# Fitting a nanobody to a mixed hydrophobic and acidic site

How do you cover a greasy patch when carboxylates sit right beside it? That is the problem posed by this target, a response regulator receiver domain-containing protein from Rhizobiaceae. One helix presents leucine, valine and tyrosine among acidic and other polar side chains. Burying the hydrocarbon is favorable, but stripping water from its polar neighbors has a cost.

Target sequence: MLVLIVDPEYLVALDGEQVLSDALECDVQIAMPRDYHAALETHRFDVVLIDVRVVQDDVADAAQRIAAAGANVVLSSLSHVNANGFAAWPGAPVVLKPFDDKTLIEAVKNAATNDRDVSSPPA

Starting nanobody: QVQLQESGGGLVQAGDSLRLSCAASGRIFTILPAGWFRQAPGKEREFVAGITYRGGRTHYADFVKGRFTISRDNVKNTVYLQMNSLKPEDTAVYYCAALIKSPGSKDLYEYYYWGQGTQVTVSS

Structure prediction before any mutation:
């Protein structure tokens, strides 16, 4: 499993990498916000863990890019107002920062097993 | 309140080594990931090296890989940057940064702290 972490704060991304690498058989790559488009083009990620501040200016574009790359999204947020979801991206799972080990691990595991192409065909 | 203090900077010649230290003081906190950043005059602050709080996973910017080594001593609450084979382009103010979590905090990282910086000057 290959996970991309995108966060404006490099040290936050390192915290996430440690939690995931310790608990899961996964490889983690880190991209800064200005570089994640290029990262999506160079590797096939299973999960993208991305801070809401990176995507908030154009959620539709971010969602399309991540889906086109074949990856599932987990959003991260410093703001507790997003605890039950990020309003601009309904249905995307959200984990709060600082990362709780169990919460982050489960969110990434669940995203890795979801099939974004499972949508039922039109009746 | 937590304070980060860098030390070990100075003026050296190209090819020399320096060891920077970053010590945390104040209330007892857990130091999570820590890192070194640098800023040359007229340039943006850039990442140099980072280290996780468990197991010592390390990351380096491409420009410093192979010459610098980040390490930490959790007993002393100190993070180090060993800089070997210094070049004039390494001249900058070097900043330590750390994420610090108070016990029981549910909010953001309680503190994302920066030191005041230590000057490293490498003459040709």
């Amino acid at each position: 499993m290959l996970v991309l972490i995108v966060d404006p704060e490099y040290l936050v991304a390192l915290d996430g990498e440690q939690v995931l690498s310790d608990a899961l058989e996964c490889d983690v790559q880190i991209a800064m916000p200005r570089d994640y488009h290029a990262a999506l083009e160079t590797h096939r990620f299973d999960v993208v863990l991305i801070d809401v501040r990176v995507v908030q200016d154009d959620v539709a574009d971010a969602a399309q890019r991540i889906a086109a790359a074949g990856a599932n999204v987990v959003l991260s947020s410093l703001s507790h107002v997003n605890a039950n979801g990020f309003a601009a991206w309904p249905g995307a799972p959200v984990v709060l920062k600082p990362f709780d080990d169990k919460t982050l691990i489960e969110a990434v595991k669940n995203a890795a097993t979801n099939d974004r192409d499972v949508s039922s065909p039109p009746a | 309140q937590v304070q980060l203090q860098e030390s070990g900077g100075g003026l050296v010649q190209a090819g020399d080594s320096l060891r920077l230290s970053c010590a945390a003081s104040g209330r007892i906190f857990t130091i999570l990931p820590a890192g070194w950043f640098r800023q040359a005059p007229g340039k943006e602050r850039e990442f140099v090296a980072g280290i996780t709080y468990r197991g010592g996973r390390t990351h380096y910017a491409d420009f410093v890989k192979g010459r610098f080594t980040i390490s930490r001593d959790n007993v002393k609450n100190t993070v180090y940057l060993q800089m070997n084979s210094l070049k004039p382009e390494d001249t900058a103010v070097y900043y330590c940064a750390a994420l610090i979590k108070s016990p029981g905090s549910k909010d953001l990282y309680e503190y994302y702290y920066w030191g005041q910086g230590t000057q490293v000057t490498v003459s040709s």

The structures and binding outcomes here are predictions, with no measurements behind them. Numbering runs sequentially along each chain, without an antibody scheme. Every mutation is in the nanobody, and each variant is compared with the template, meaning the best design so far.

## Tyr112Trp

In CDR3, Tyr112 hydrogen-bonds to target Glu9 and rests against target Leu11. With tryptophan there, predicted affinity worsens. No reliable binding geometry emerges, so any explanation is an inference: the larger ring may fit poorly, and it lacks tyrosine's hydroxyl.

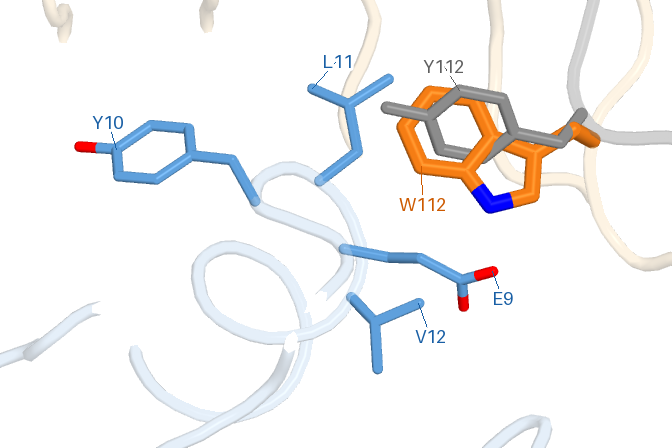
Tyr112Trp beside target Glu9, Tyr10, Leu11 and Val12, with the old side chain gray, the new one orange and target residues blue. Only one of the repeated predictions is pictured each time, with dashes for its possible hydrogen bonds; a bond that most other predictions lack is treated as absent in the text.

## Arg54Leu, Arg57Leu and Ala97Ile

Arg54 in CDR2 forms a salt bridge with target Asp22 and meets target Gln18 through packing and a backbone hydrogen bond. Arg57 grazes target Ser21 and Asp22, while Ala97 in CDR3 grazes target Leu11. The model estimates that these mutations diminish binding. The new contacts are uncertain, though removing two positive charges near an acidic surface is a plausible cost.

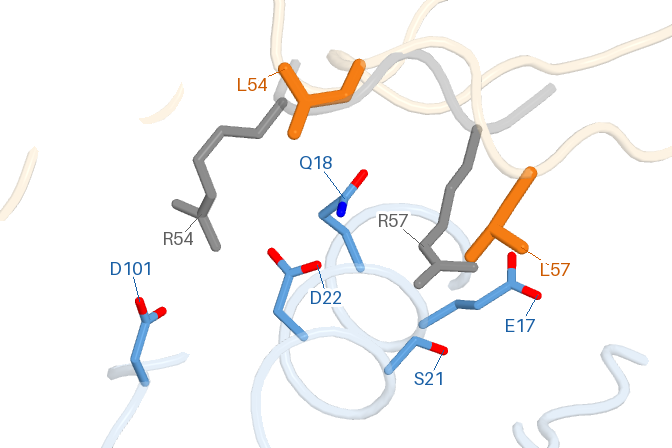
Arg54Leu and Arg57Leu near target Gln18, Ser21, Asp22 and Asp101.

## Arg54Leu, Ala97Met and Tyr109Leu

Arg54 and Ala97 change again, joined by CDR3's Tyr109, which lightly touches target Pro98. Put simply, this binder is expected to stick less tightly. It cannot be placed with confidence. Losing the salt bridge to target Asp22 may matter, but both Arg54Leu variants also enlarge Ala97, so the causes remain tangled.

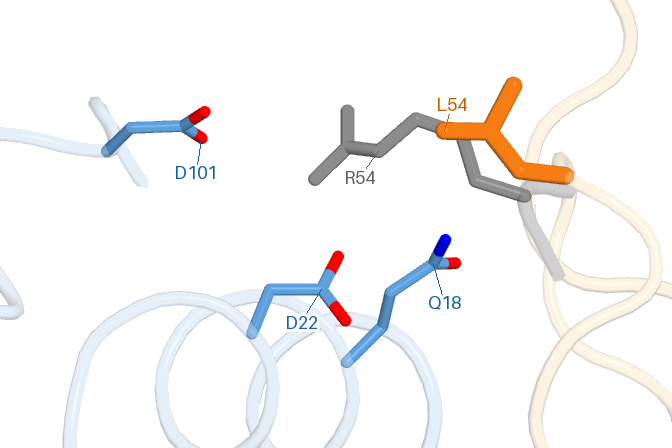
Arg54Leu overlaid on the template's pose, near target Gln18, Asp22 and Asp101.

## Pro33Phe, Gly50Lys and Tyr53Ser

Pro33 in CDR1 sits against target Leu14 and Asp15. In CDR2, Gly50 skims target Leu14, and Tyr53 makes a backbone hydrogen bond with target Gln18. Computed affinity for the target drops. There is no dependable complex to inspect, but two much larger side chains could crowd the helix around target Leu14.

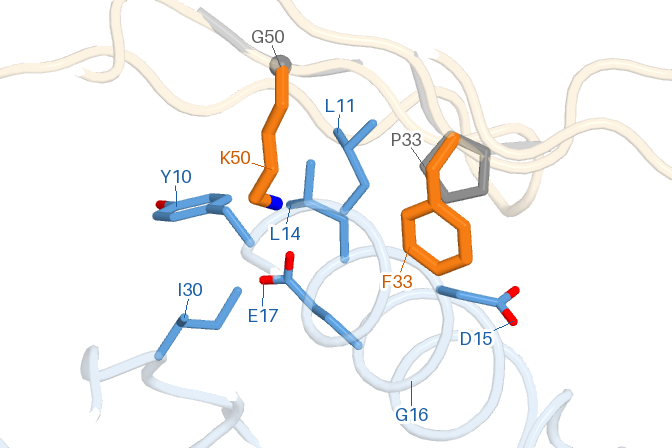
Pro33Phe and Gly50Lys overlaid on the template's pose, near target Tyr10, Leu11, Leu14 and Asp15.

## Gly50Met, Arg54Asn and Arg57Tyr

This variant replaces the glycine beside target Leu14 and both CDR2 arginines near target Asp22. By the model's estimate, binding diminishes sharply. The arrangement is unresolved, and added bulk at position 50 and lost positive charge are both reasonable suspects.

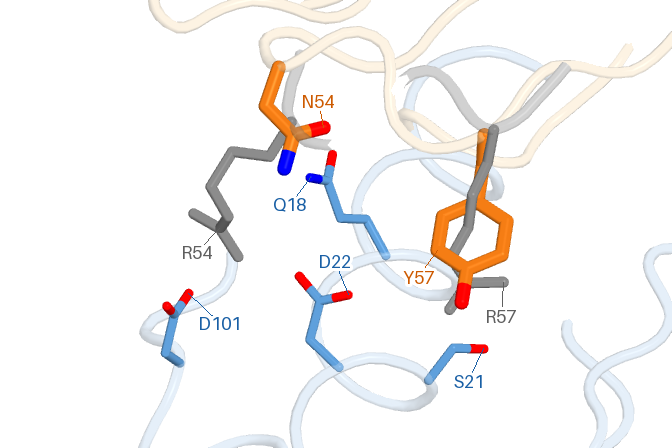
Arg54Asn and Arg57Tyr overlaid on the template's pose, near target Gln18, Ser21, Asp22 and Asp101.

## Ile51Leu, Thr52Asp and Ala98Leu

Thr52 in CDR2 nestles against target Leu14 and Gln18, hydrogen-bonding to the latter. Ile51 only brushes target Leu14, as Ala98 does target Leu11. In short, the predicted grip is looser. No clear pose results. Aspartate may be a poor neighbor for a leucine on an acidic helix, although its effect is not isolated.

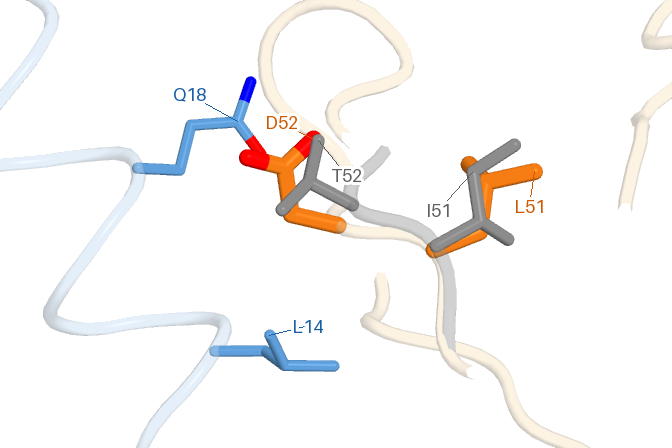
Ile51Leu and Thr52Asp overlaid on the template's pose, near target Leu14 and Gln18.

## Leu108Ile

Leu108 in CDR3 leans on Leu78 in a target loop. With isoleucine, predicted affinity stays about the same. Ile108 keeps that contact and also reaches target Val12, suggesting that either hydrophobic isomer serves. The extra contact brings no clear gain, and the template keeps leucine.

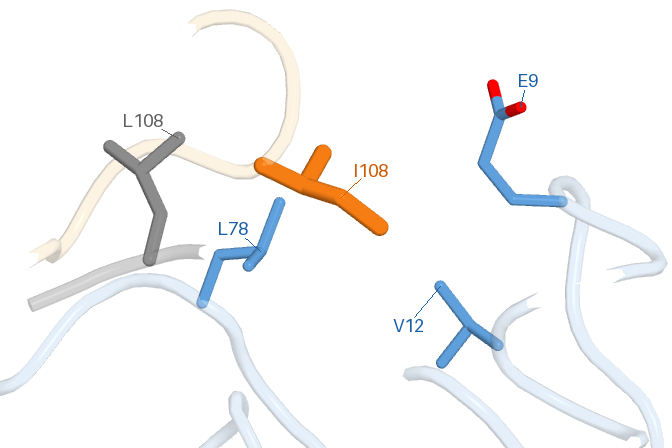
Leu108Ile near target Glu9, Val12 and Leu78, with the template overlaid on the variant's pose.

## Leu99Thr

Leu99 in CDR3 covers target Leu11 and Val12. The model estimates that threonine here greatly diminishes binding. No trustworthy pose remains. Because this mutation stands alone, the loss belongs to position 99, where threonine is probably too short and polar to cover the hydrophobic pair.

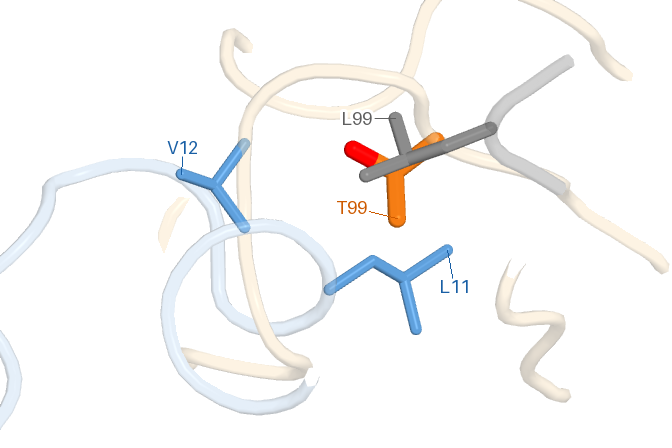
Leu99Thr overlaid on the template's pose, near target Leu11 and Val12.

## Arg57Leu, Lys101Ile and Tyr112Phe

Arg57 lies at the fringe of target Ser21 and Asp22, CDR3's Lys101 just reaches target Phe99, and Tyr112 engages target Glu9 and Leu11. Together, the mutations are expected to make the binder stick far less tightly. Its placement is uncertain. Phenylalanine has no hydroxyl to offer target Glu9, and two positive charges disappear, so several losses may add up.

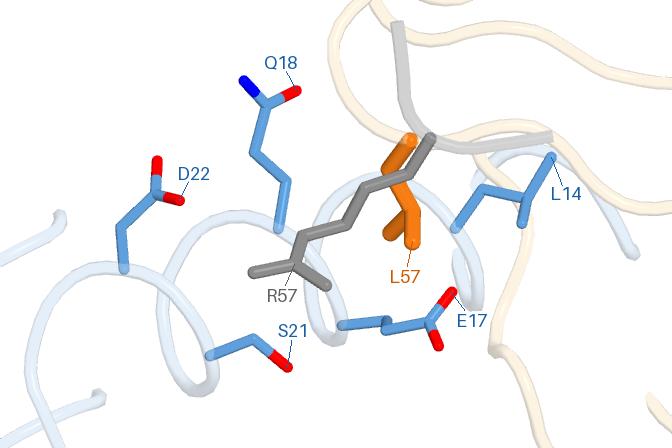
Arg57Leu overlaid on the template's pose, near target Glu17, Gln18, Ser21 and Asp22.

## Lys101Phe

Here only Lys101 changes, at its glancing contact with target Phe99. Modelled affinity worsens. No convincing complex appears, and so faint a contact hardly explains the result. Lysine's charge may help against this acidic target.

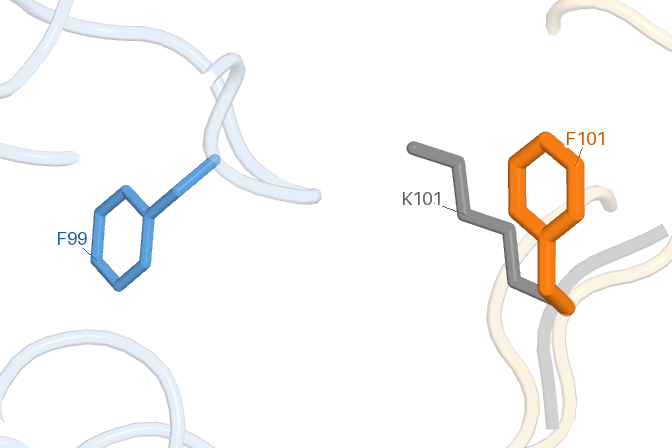
Lys101Phe overlaid on the template's pose, near target Phe99.

## Pro33Arg

Pro33, which lies against target Leu14 and Asp15, becomes arginine. The calculation points to diminished binding. The new contacts cannot be assigned reliably, but arginine may be too large for this spot, whatever attraction the nearby aspartate offers.

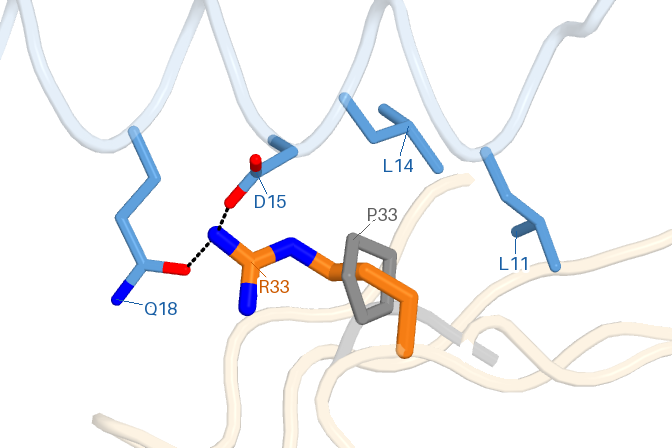
Pro33Arg near target Leu11, Leu14, Asp15 and Gln18.

## Arg54Lys

Arg54, the partner of target Gln18 and Asp22, is exchanged for another cation. Put simply, the binder is predicted to stick more tightly. Lys54 still lies along target Gln18, but the salt bridge and backbone hydrogen bond are absent, so its contacts do not explain the gain. Perhaps a slimmer side chain fits more easily while preserving the charge. This variant becomes the template.

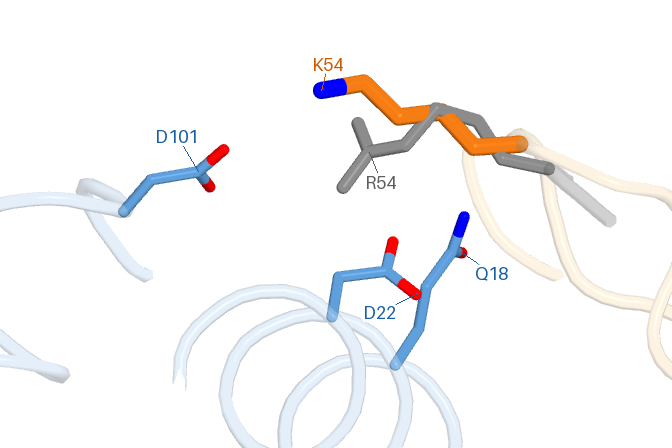
Arg54Lys near target Gln18, Asp22 and Asp101.

## Leu32Ala, Leu99Thr and Lys106Arg

In this template, Leu99 contacts target Leu11, Val12 and Asp15. Leu32 in CDR1 has no steady partner, and Lys106 in CDR3 skirts target Leu78 and Lys97. Predicted affinity falls steeply. The binding mode is undefined, and Leu99Thr is the likeliest cause, given its similar effect alone.

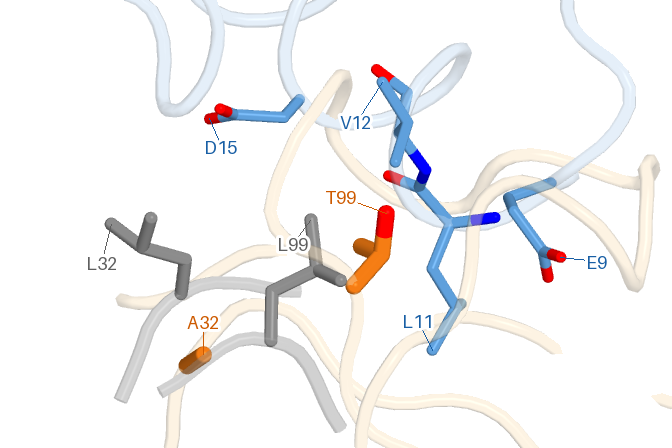
Leu32Ala and Leu99Thr overlaid on the template's pose, near target Glu9, Leu11, Val12 and Asp15.

## Pro33Ala

Pro33 still rests on target Leu14 and Asp15. The model estimates that alanine here boosts binding. Ala33 itself only grazes target Leu11, but contacts shift elsewhere: framework Phe47 meets target Leu14, Lys54 forms a salt bridge with target Asp101, and Arg57 settles against target Gln18. Tyr112 loses its hydrogen bond to target Glu9.

A smaller residue may let the whole binding face reseat, which fits the poorer results of variants carrying arginine or phenylalanine here. Pro33Ala joins Arg54Lys in the template.

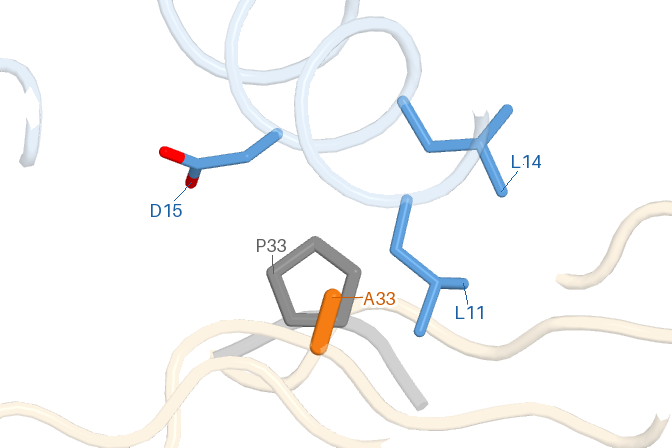
Pro33Ala near target Leu11, Leu14 and Asp15.

## Leu108Thr, Tyr111Lys and Tyr112Thr

All three CDR3 residues make packing contacts: Leu108 with target Leu78, Tyr111 with target Val12, Leu78, Lys97 and Pro98, and Tyr112 with target Glu9, Leu11 and Val12. In plain terms, replacing them is expected to tighten the binder's hold.

Thr108 just brushes target Pro98, Lys111 has no persistent contact, and Thr112 restores a hydrogen bond to target Glu9. Meanwhile, Ala33 closes onto target Leu11, and Lys54 regains packing and a backbone hydrogen bond with target Gln18. Trimming CDR3 may let the other loops sit better, though no single mutation can take the credit. All three enter the template.

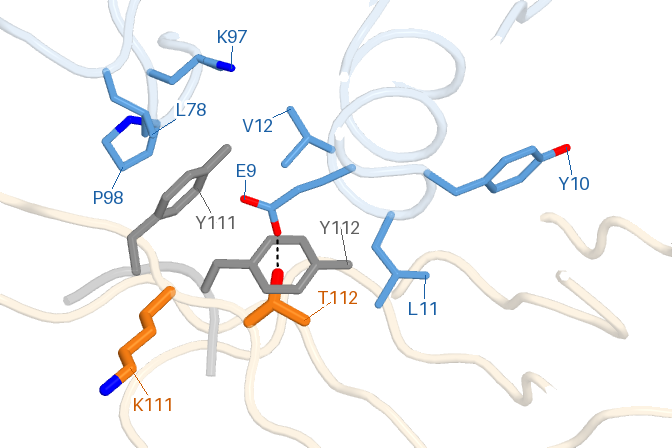
Tyr111Lys and Tyr112Thr near target Glu9, Leu11, Val12, Leu78, Lys97 and Pro98.

## Ala33Pro, Gly35Asp and Tyr53His

Ala33 now presses on target Leu11, which its CDR1 neighbor Gly35 touches lightly, and Tyr53 has only slight contact with target Gln18. Computed affinity worsens greatly. No credible pose is found. Proline may undo the earlier reseating, while aspartate would put a charge beside a hydrophobic side chain. The template is unchanged.

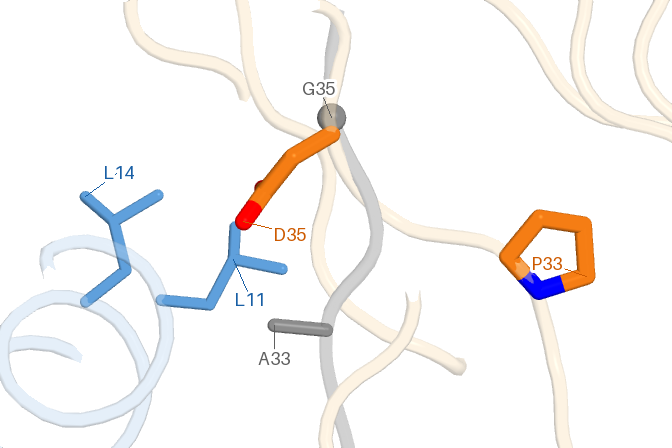
Ala33Pro and Gly35Asp overlaid on the template's pose, near target Leu11 and Leu14.

## Gly50Arg

Gly50 makes only marginal contact with target Leu14. The model estimates a large loss of binding with arginine, so glycine stays. The complex is too uncertain to read, but crowding would fit this result and those of the variants carrying lysine or methionine here.

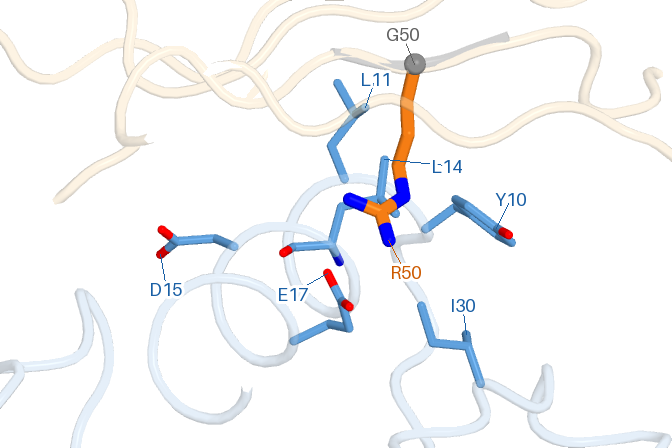
Gly50Arg overlaid on the template's pose, near target Tyr10, Leu11, Leu14 and Glu17.

## What this target wants from a binder

The best design carries Pro33Ala, Arg54Lys, Leu108Thr, Tyr111Lys and Tyr112Thr. It is predicted to bind far better than the starting nanobody, with a confidently modelled interface.

Final nanobody: QVQLQESGGGLVQAGDSLRLSCAASGRIFTILAAGWFRQAPGKEREFVAGITYKGGRTHYADFVKGRFTISRDNVKNTVYLQMNSLKPEDTAVYYCAALIKSPGSKDTYEKTYWGQGTQVTVSS

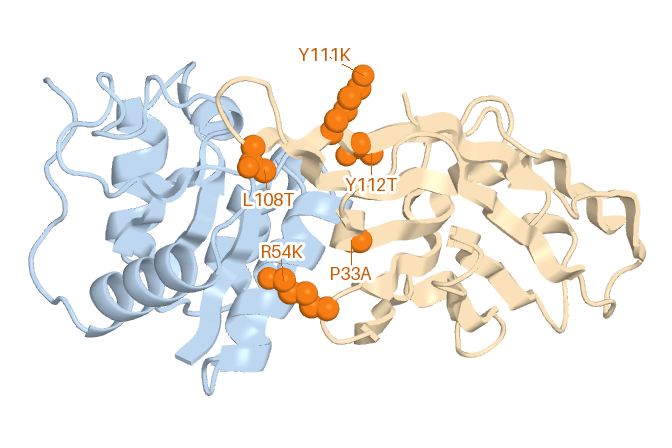
The final complex, with the target pale blue, the binder pale orange and side chains that differ from the start shown as orange spheres.

The predictions favor hydrophobic cover for the helix. Binder Leu99 lies over target Leu11 and Val12, while framework Phe37 and Phe47 share target Tyr10 and reach target Leu11 and Leu14, respectively. Small residues at binder positions 33 and 50 appear to leave room for this approach.

Around that center, they favor polar and positive partners. Thr52 and backbone hydrogen bonds at Lys54 and Gly55 hold target Gln18, and Thr112 hydrogen-bonds to target Glu9. Lys54 pairs with target Asp101 and Arg57 with target Asp22, while framework Glu44 supplies the opposite charge for target Arg34.

The clearest predicted liabilities are threonine at binder position 99, arginine at 33 or 50, phenylalanine at 101 and tryptophan at 112. Stripping positive charge from CDR2 and adding aspartate beside the target's leucines also look unfavorable, although that evidence comes only from combined mutations.